The starting design was a 91-residue helical minibinder, seated mainly by its first helix against the target, a polymerase beta domain protein from candidate-phyla bacteria. The structures and binding outcomes here are predictions, with no experimental measurements behind them.

Target: MTPTQVKELEKKVKEAVESDPDGKNISRIYLFGSFLHGDPKPDSDVDLLFESNKTFSLFQIVDIQDNLSRQLGRKVDLIPKDSLDKYIKDDVLSEAKKIYDNG

Starting design: QAEAVFLATKAVAEDLRRVAQLIEAARQGEEPEANLDEAERLLARVRRNLERQEADPAFGSPENREFLRKLRAFFEELSAEFRGARGGEPQ

Predicted complex (target, then binder):
């Protein structure tokens, strides 16, 4: 991804999170996977990890994911960081880029 | 693999959300036959996936069992709504 593409992605993610009823409980979002590494296909999914201040139901996660997909114009896979296997988590996080931080 | 387990269970939730949308669209008169046919296909897929996941020890963590319990309940609710919409029940 180019720096301009990254900034645009960050802007759209921030707007989607801030407009979502559950967005105040999202603390961080990370981009990972093929979209991050600069060779996304035109229909590549955007893979995101998130951290939250409270546990979300699966349907809350799906609703946020749908809002993100609308804002980004492509399919988003939204995954709780804490749902990852310990060994997969370390590999994914070592290459992930934080794109949203609510402090 | 926890990521694969979570993604598989989330896919059931995504299918159920889609079913709810299709049933609602059909009730509003939006391509009711086509939307209910797709809802029926997705409900069949959800049933198979729930049965598989409920039986698989890989999905046996307490957290994932709670996800599956809630998904099963919603599946039963939407299945009943689907049957009502497909049957054309009089008002």
């Amino acid at each position: 991804m180019t720096p301009t593409q990254v900034k645009e992605l960050e802007k759209k993610v921030k707007e989607a999170v801030e407009s979502d009823p559950d967005g105040k409980n999202i603390s961080r979002i990370y981009l990972f996977g093929s979209f991050l590494h600069g060779d996304p296909k035109p229909d590549s999914d955007v893979d995101l990890l998130f951290e939250s201040n409270k546990t979300f139901s699966l349907f809350q996660i799906v609703d946020i994911q749908d809002n993100l997909s609308r804002q980004l114009g492509r399919k988003v896979d939204l995954i709780p960081k804490d749902s990852l296997d310990k060994y997969i988590k370390d590999d994914v996080l070592s290459e992930a880029k934080k794109i949203y931080d609510n402090g | 693999q926890a990521e694969a387990v979570f993604l598989a269970t989330k896919a059931v939730a995504e299918d159920l959300r889609r079913v709810a949308q299709l049933i609602e669209a059909a009730r509003q008169g939006e391509e009711p036959e086509a939307n209910l046919d797709e809802a029926e296909r997705l409900l069949a897929r959800v049933r198979r996936n729930l049965e598989r996941q409920e039986a698989d020890p890989a999905f046996g963590s307490p957290e994932n069992r709670e996800f599956l319990r809630k998904l099963r309940a919603f599946f039963e609710e939407l299945s009943a709504e689907f049957r009502g919409a497909r049957g054309g029940e009089p008002q």

Near the binder's N-terminus, E3 lay against target loop residue L84, and F6 sat among target L58, I61, I79, P80 and S83. Further along helix 1, K10, E14 and R17 made polar contacts in the region of target D77, Q65 and D63. Binder helix 3 covered target L58 and F59 with F67, L71 and F74. Each mutant was built from and compared with the best design so far, called the working design.

Mutant F6L was flagged as down in predicted affinity. The binder's phenylalanine had filled a largely hydrophobic patch between a target helix and strand, and the leucine version could not be placed with confidence. The smaller, nonaromatic side chain probably covered that patch less well.

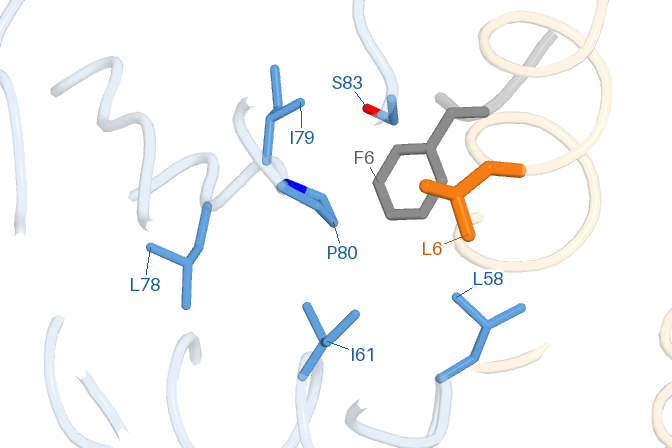
F6L is shown with the old side chain in gray, the new in orange, and target L58, I61, L78, I79, P80 and S83 in blue. These views use one predicted model apiece and draw its polar contacts as dashes; a bond that most other predictions lack is treated as absent in the text.

Predicted binding strength for the F67Q mutant seemed higher than for the working design. Both side chains rested against target L58 from helix 3, so the contacts did not explain the gain, though an aromatic ring appeared unnecessary here. F67Q was carried forward.

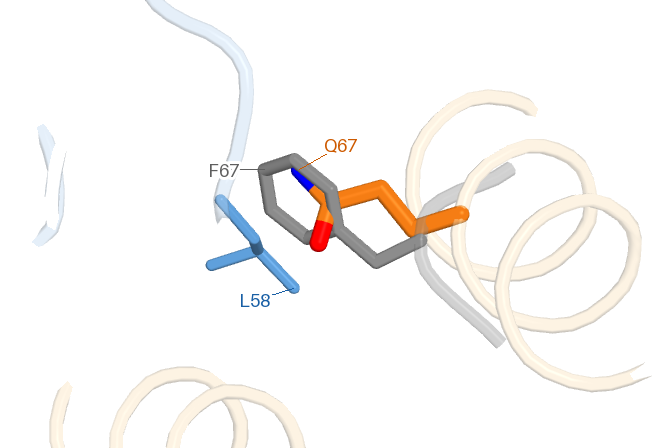
F67Q is shown beside target L58.

For R17I, the model expected binding to fall. Arginine had laid its long side chain across target F59 and V62 and formed a salt bridge with target D63. The mutant gave no reliable pose, perhaps because short, nonpolar isoleucine had nothing to offer the aspartate.

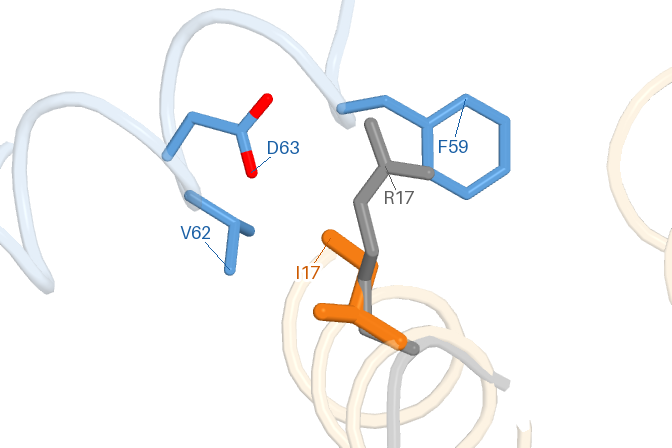
R17I is shown with target F59, V62 and D63.

The affinity prediction for L16F came back lower. Binder L16 had touched target F59 from helix 1, and with phenylalanine the binding geometry became uncertain. The larger ring may have crowded a spot that leucine already fitted.

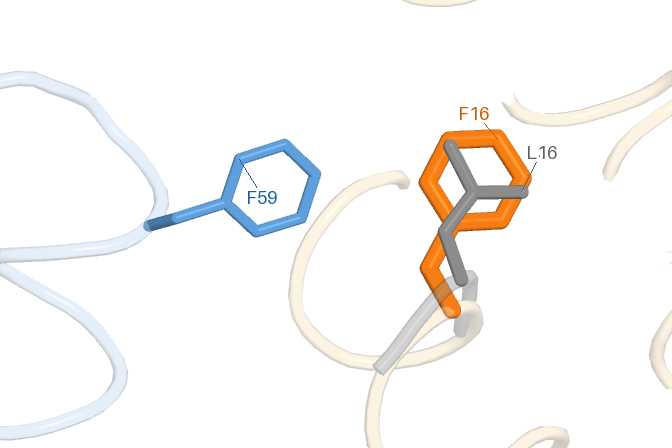
L16F is shown next to target F59.

Modelled binding for E14L looked far weaker than for the working design. Glutamate had leaned on target V62 and hydrogen-bonded to target Q65. Leucine cannot make that bond, a plausible reason why no convincing complex emerged.

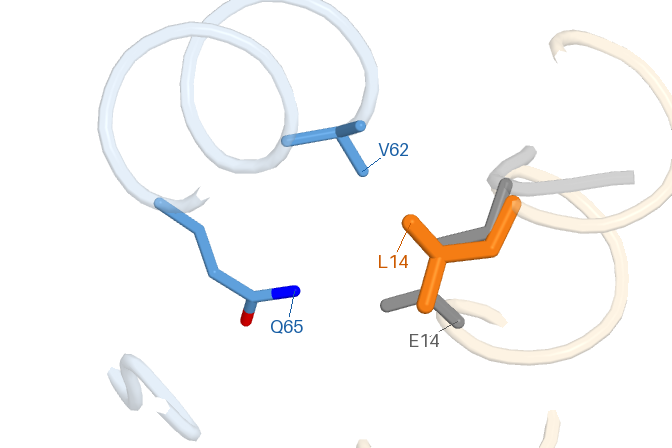
E14L is shown with target V62 and Q65.

For Q1K/K10Y, binding was expected to fall steeply. Binder Q1 had only grazed target D85, whereas K10 had paired with target D77 and hydrogen-bonded to target Q65 and the L78 backbone. The mutant could not be seated reliably. Loss of the lysine network seemed the likelier cause, but neither edit was tested alone.

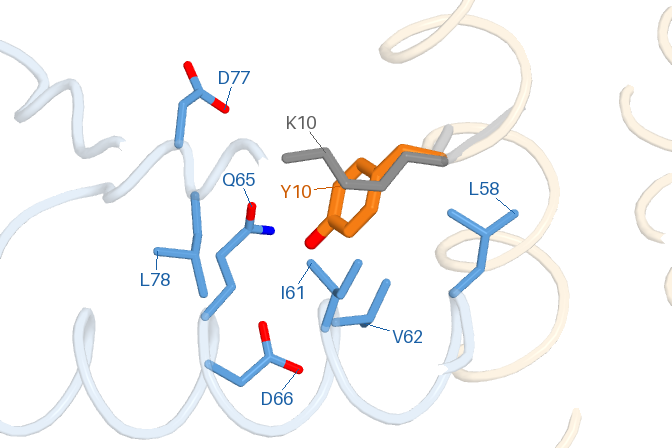
K10Y is shown laid onto the earlier design's pose, near target residues including Q65, D77 and L78.

Mutant K10Y/A13W was flagged as sharply down in predicted affinity, and its placement was unresolved. The lysine network was again removed, while bulky tryptophan replaced a small alanine tucked against target F59. Lost charge pairing, crowding or both could have been responsible.

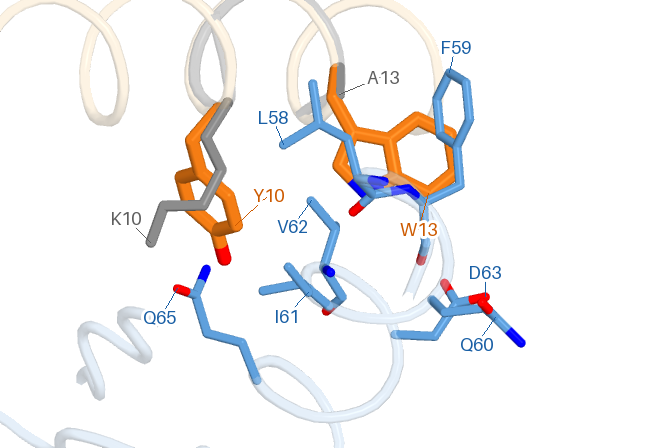
K10Y/A13W is shown laid onto the earlier design's pose, against target residues including F59, V62 and Q65.

Computed binding strength for R17H seemed about level with the working design. Histidine gave up the contact with target F59 and the salt bridge, but lay against target V62, D63 and D66, and binder Q21 gained a hydrogen bond to target D66. Set beside R17I, this suggested that the salt bridge was replaceable if the region kept polar partners. The working design retained arginine.

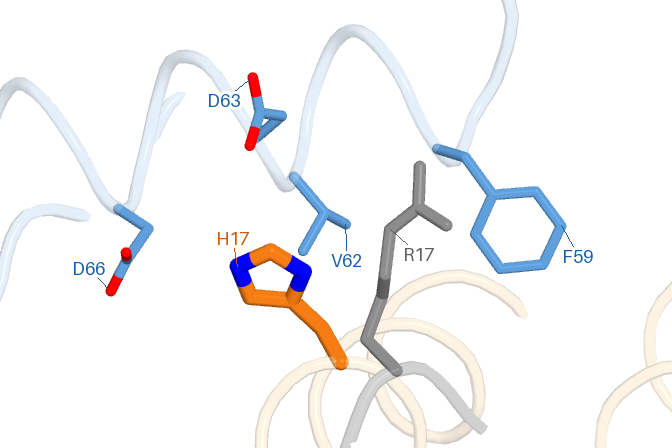
R17H is shown with target F59, V62, D63 and D66.

For E3V/E14Y, the model expected binding to weaken. Valine kept the contact with target L84 and reached I88, but the backbone hydrogen bond to target S83 disappeared. Tyrosine stayed on target V62 without the bond to Q65. Either lost bond might have contributed.

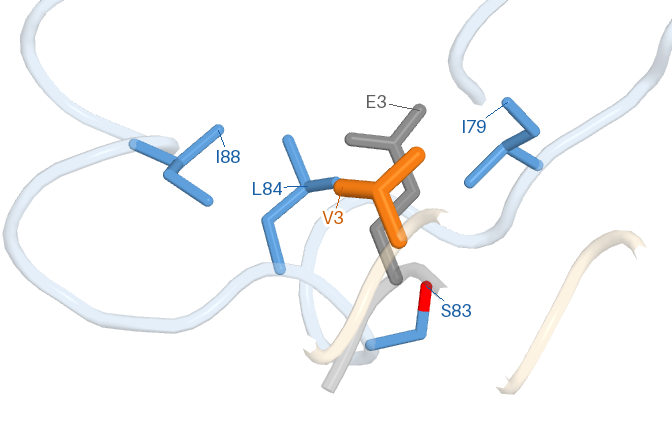
E3V is shown among target I79, S83, L84 and I88.

The affinity prediction for F6S/A13V came back much lower, with no dependable pose. Serine removed the ring from the patch around target L58, I61 and P80, and valine added a branched side chain beside target F59. The drop was consistent with F6L, although the edits' shares could not be separated.

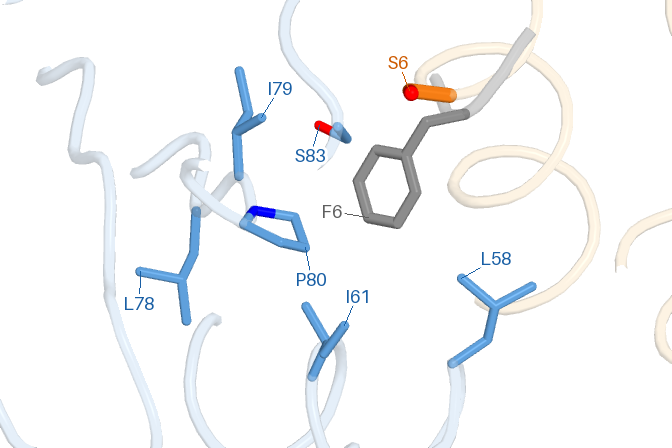
F6S is shown laid onto the earlier design's pose, among target residues including L58, I61 and P80.

Predicted binding strength for E3F seemed far higher than for the working design. Glutamate had touched target L84 and made a backbone hydrogen bond with S83. Phenylalanine nestled against both target I79 and L84, with a backbone hydrogen bond to target D85 instead. A ring probably suited these hydrophobic neighbours better than a carboxylate, especially beside an aspartate. E3F joined F67Q in the working design.

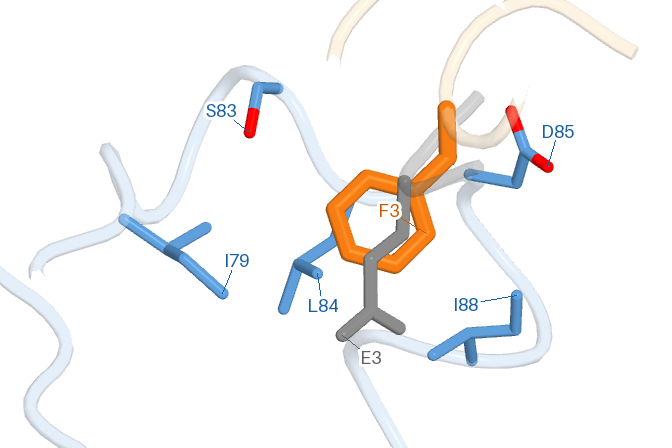
E3F is shown with target I79, S83, L84, D85 and I88.

For F6I/E14S, binding was expected to drop heavily. Isoleucine touched only target I79, where phenylalanine had spanned L58, I61, P80 and S83. Serine stayed near target V62 but lacked the Q65 bond. Binder F3 also met target F32 and lost its bond to D85, and binder K10 left target L58, suggesting that the helix had shifted.

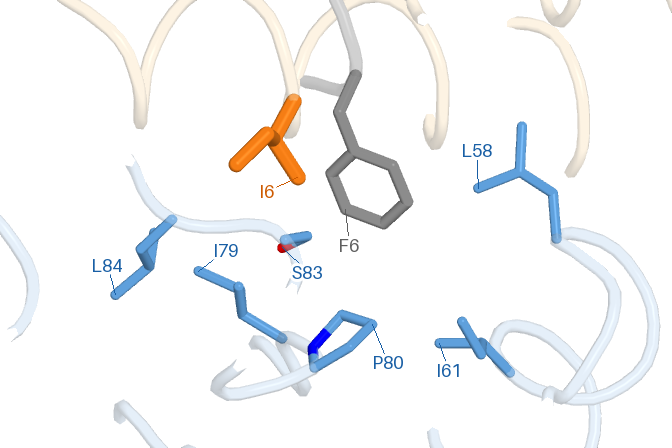
F6I is shown with target L58, I61, I79, P80, S83 and L84.

Mutant T9K was flagged as far down in modelled affinity. Binder T9 had merely brushed target L58, so lost contacts hardly explained why the complex became uncertain. A long, charged side chain may have been poorly tolerated beside that leucine.

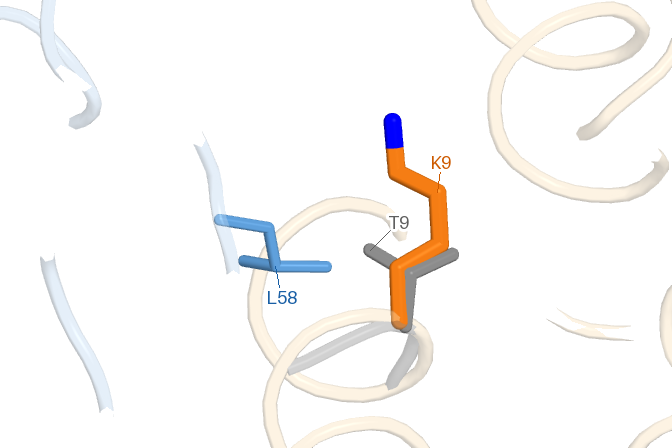
T9K is shown laid onto the earlier design's pose, beside target L58.

Predicted binding for F6Y/R17H looked roughly level with the working design. Tyrosine held on to target L58, P80 and S83, though not I61. Histidine again met target V62, D63 and D66, and the bond from binder Q21 to target D66 returned. Since R17H alone had been about neutral, position 6 appeared to accept another aromatic ring. Neither edit was kept.

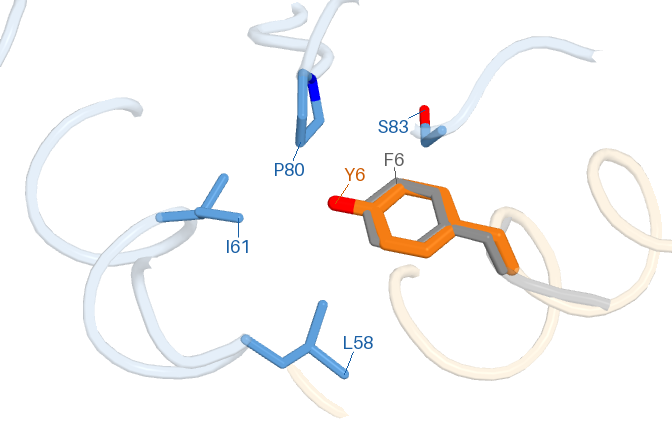
F6Y is shown with target L58, I61, P80 and S83.

For A2R, the model expected binding to hold about steady. Alanine had scarcely reached target D85, while arginine hydrogen-bonded to the target backbone at D82 and L84, and binder F3 picked up target S83. The cost of ordering and desolvating arginine may have offset these contacts. Alanine stayed.

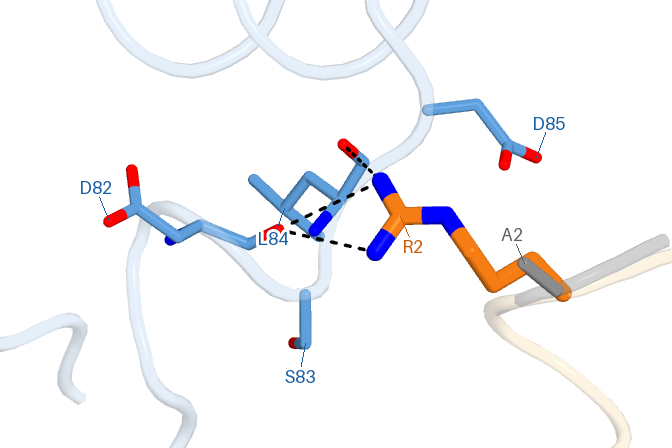
A2R is shown with target D82, S83, L84 and D85.

The affinity prediction for Q1S/T9L came back higher. Serine turned a glancing contact with target D85 into a hydrogen bond, while leucine, like threonine, only skimmed target L58. Binder L16 gained contact with target F59, and binder K10 moved off target L58. The new bond or the more hydrophobic residue at position 9 could have helped, but neither edit was isolated. Both were carried forward.

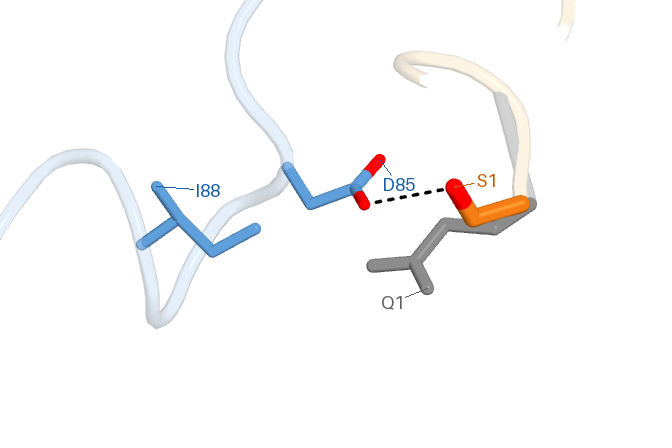
Q1S is shown with target D85 and I88.

The best design overall was Q1S/E3F/T9L/F67Q, which had a confidently modelled interface and far better predicted binding than the start.

Final design: SAFAVFLALKAVAEDLRRVAQLIEAARQGEEPEANLDEAERLLARVRRNLERQEADPAFGSPENREQLRKLRAFFEELSAEFRGARGGEPQ

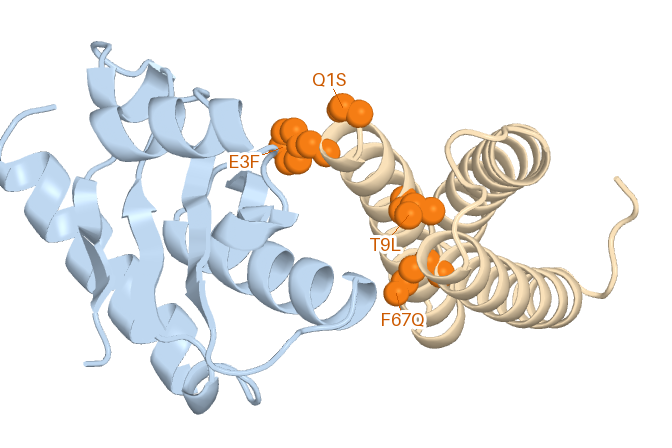
The final complex is shown with the target in pale blue, the binder in pale orange, and side chains that differ from the start as orange spheres.

Against this target, the predictions favored a first helix with aromatic residues near its start and polar ones further along. Binder position 3 did best with phenylalanine against target I79 and L84, and position 6 with phenylalanine or tyrosine against target L58 and P80. Lysine at 10 served target D77, Q65 and the L78 backbone, although it was only ever replaced alongside another edit. Glutamate at 14 supplied a bond to target Q65 despite the like charge of nearby D77, and position 17 took arginine or histidine near target D63. Binder A13, L16, L71 and F74 surrounded target F59. Glutamine was preferred to phenylalanine at 67, and serine at 1 with leucine at 9 was favored as a pair.

The predictions argued against smaller, nonaromatic residues at binder position 6, lysine at 9, phenylalanine at 16, and aliphatic replacements at 14 or 17. Tyrosine at 10 and extra bulk at 13 also looked best avoided, on the weaker evidence of paired edits.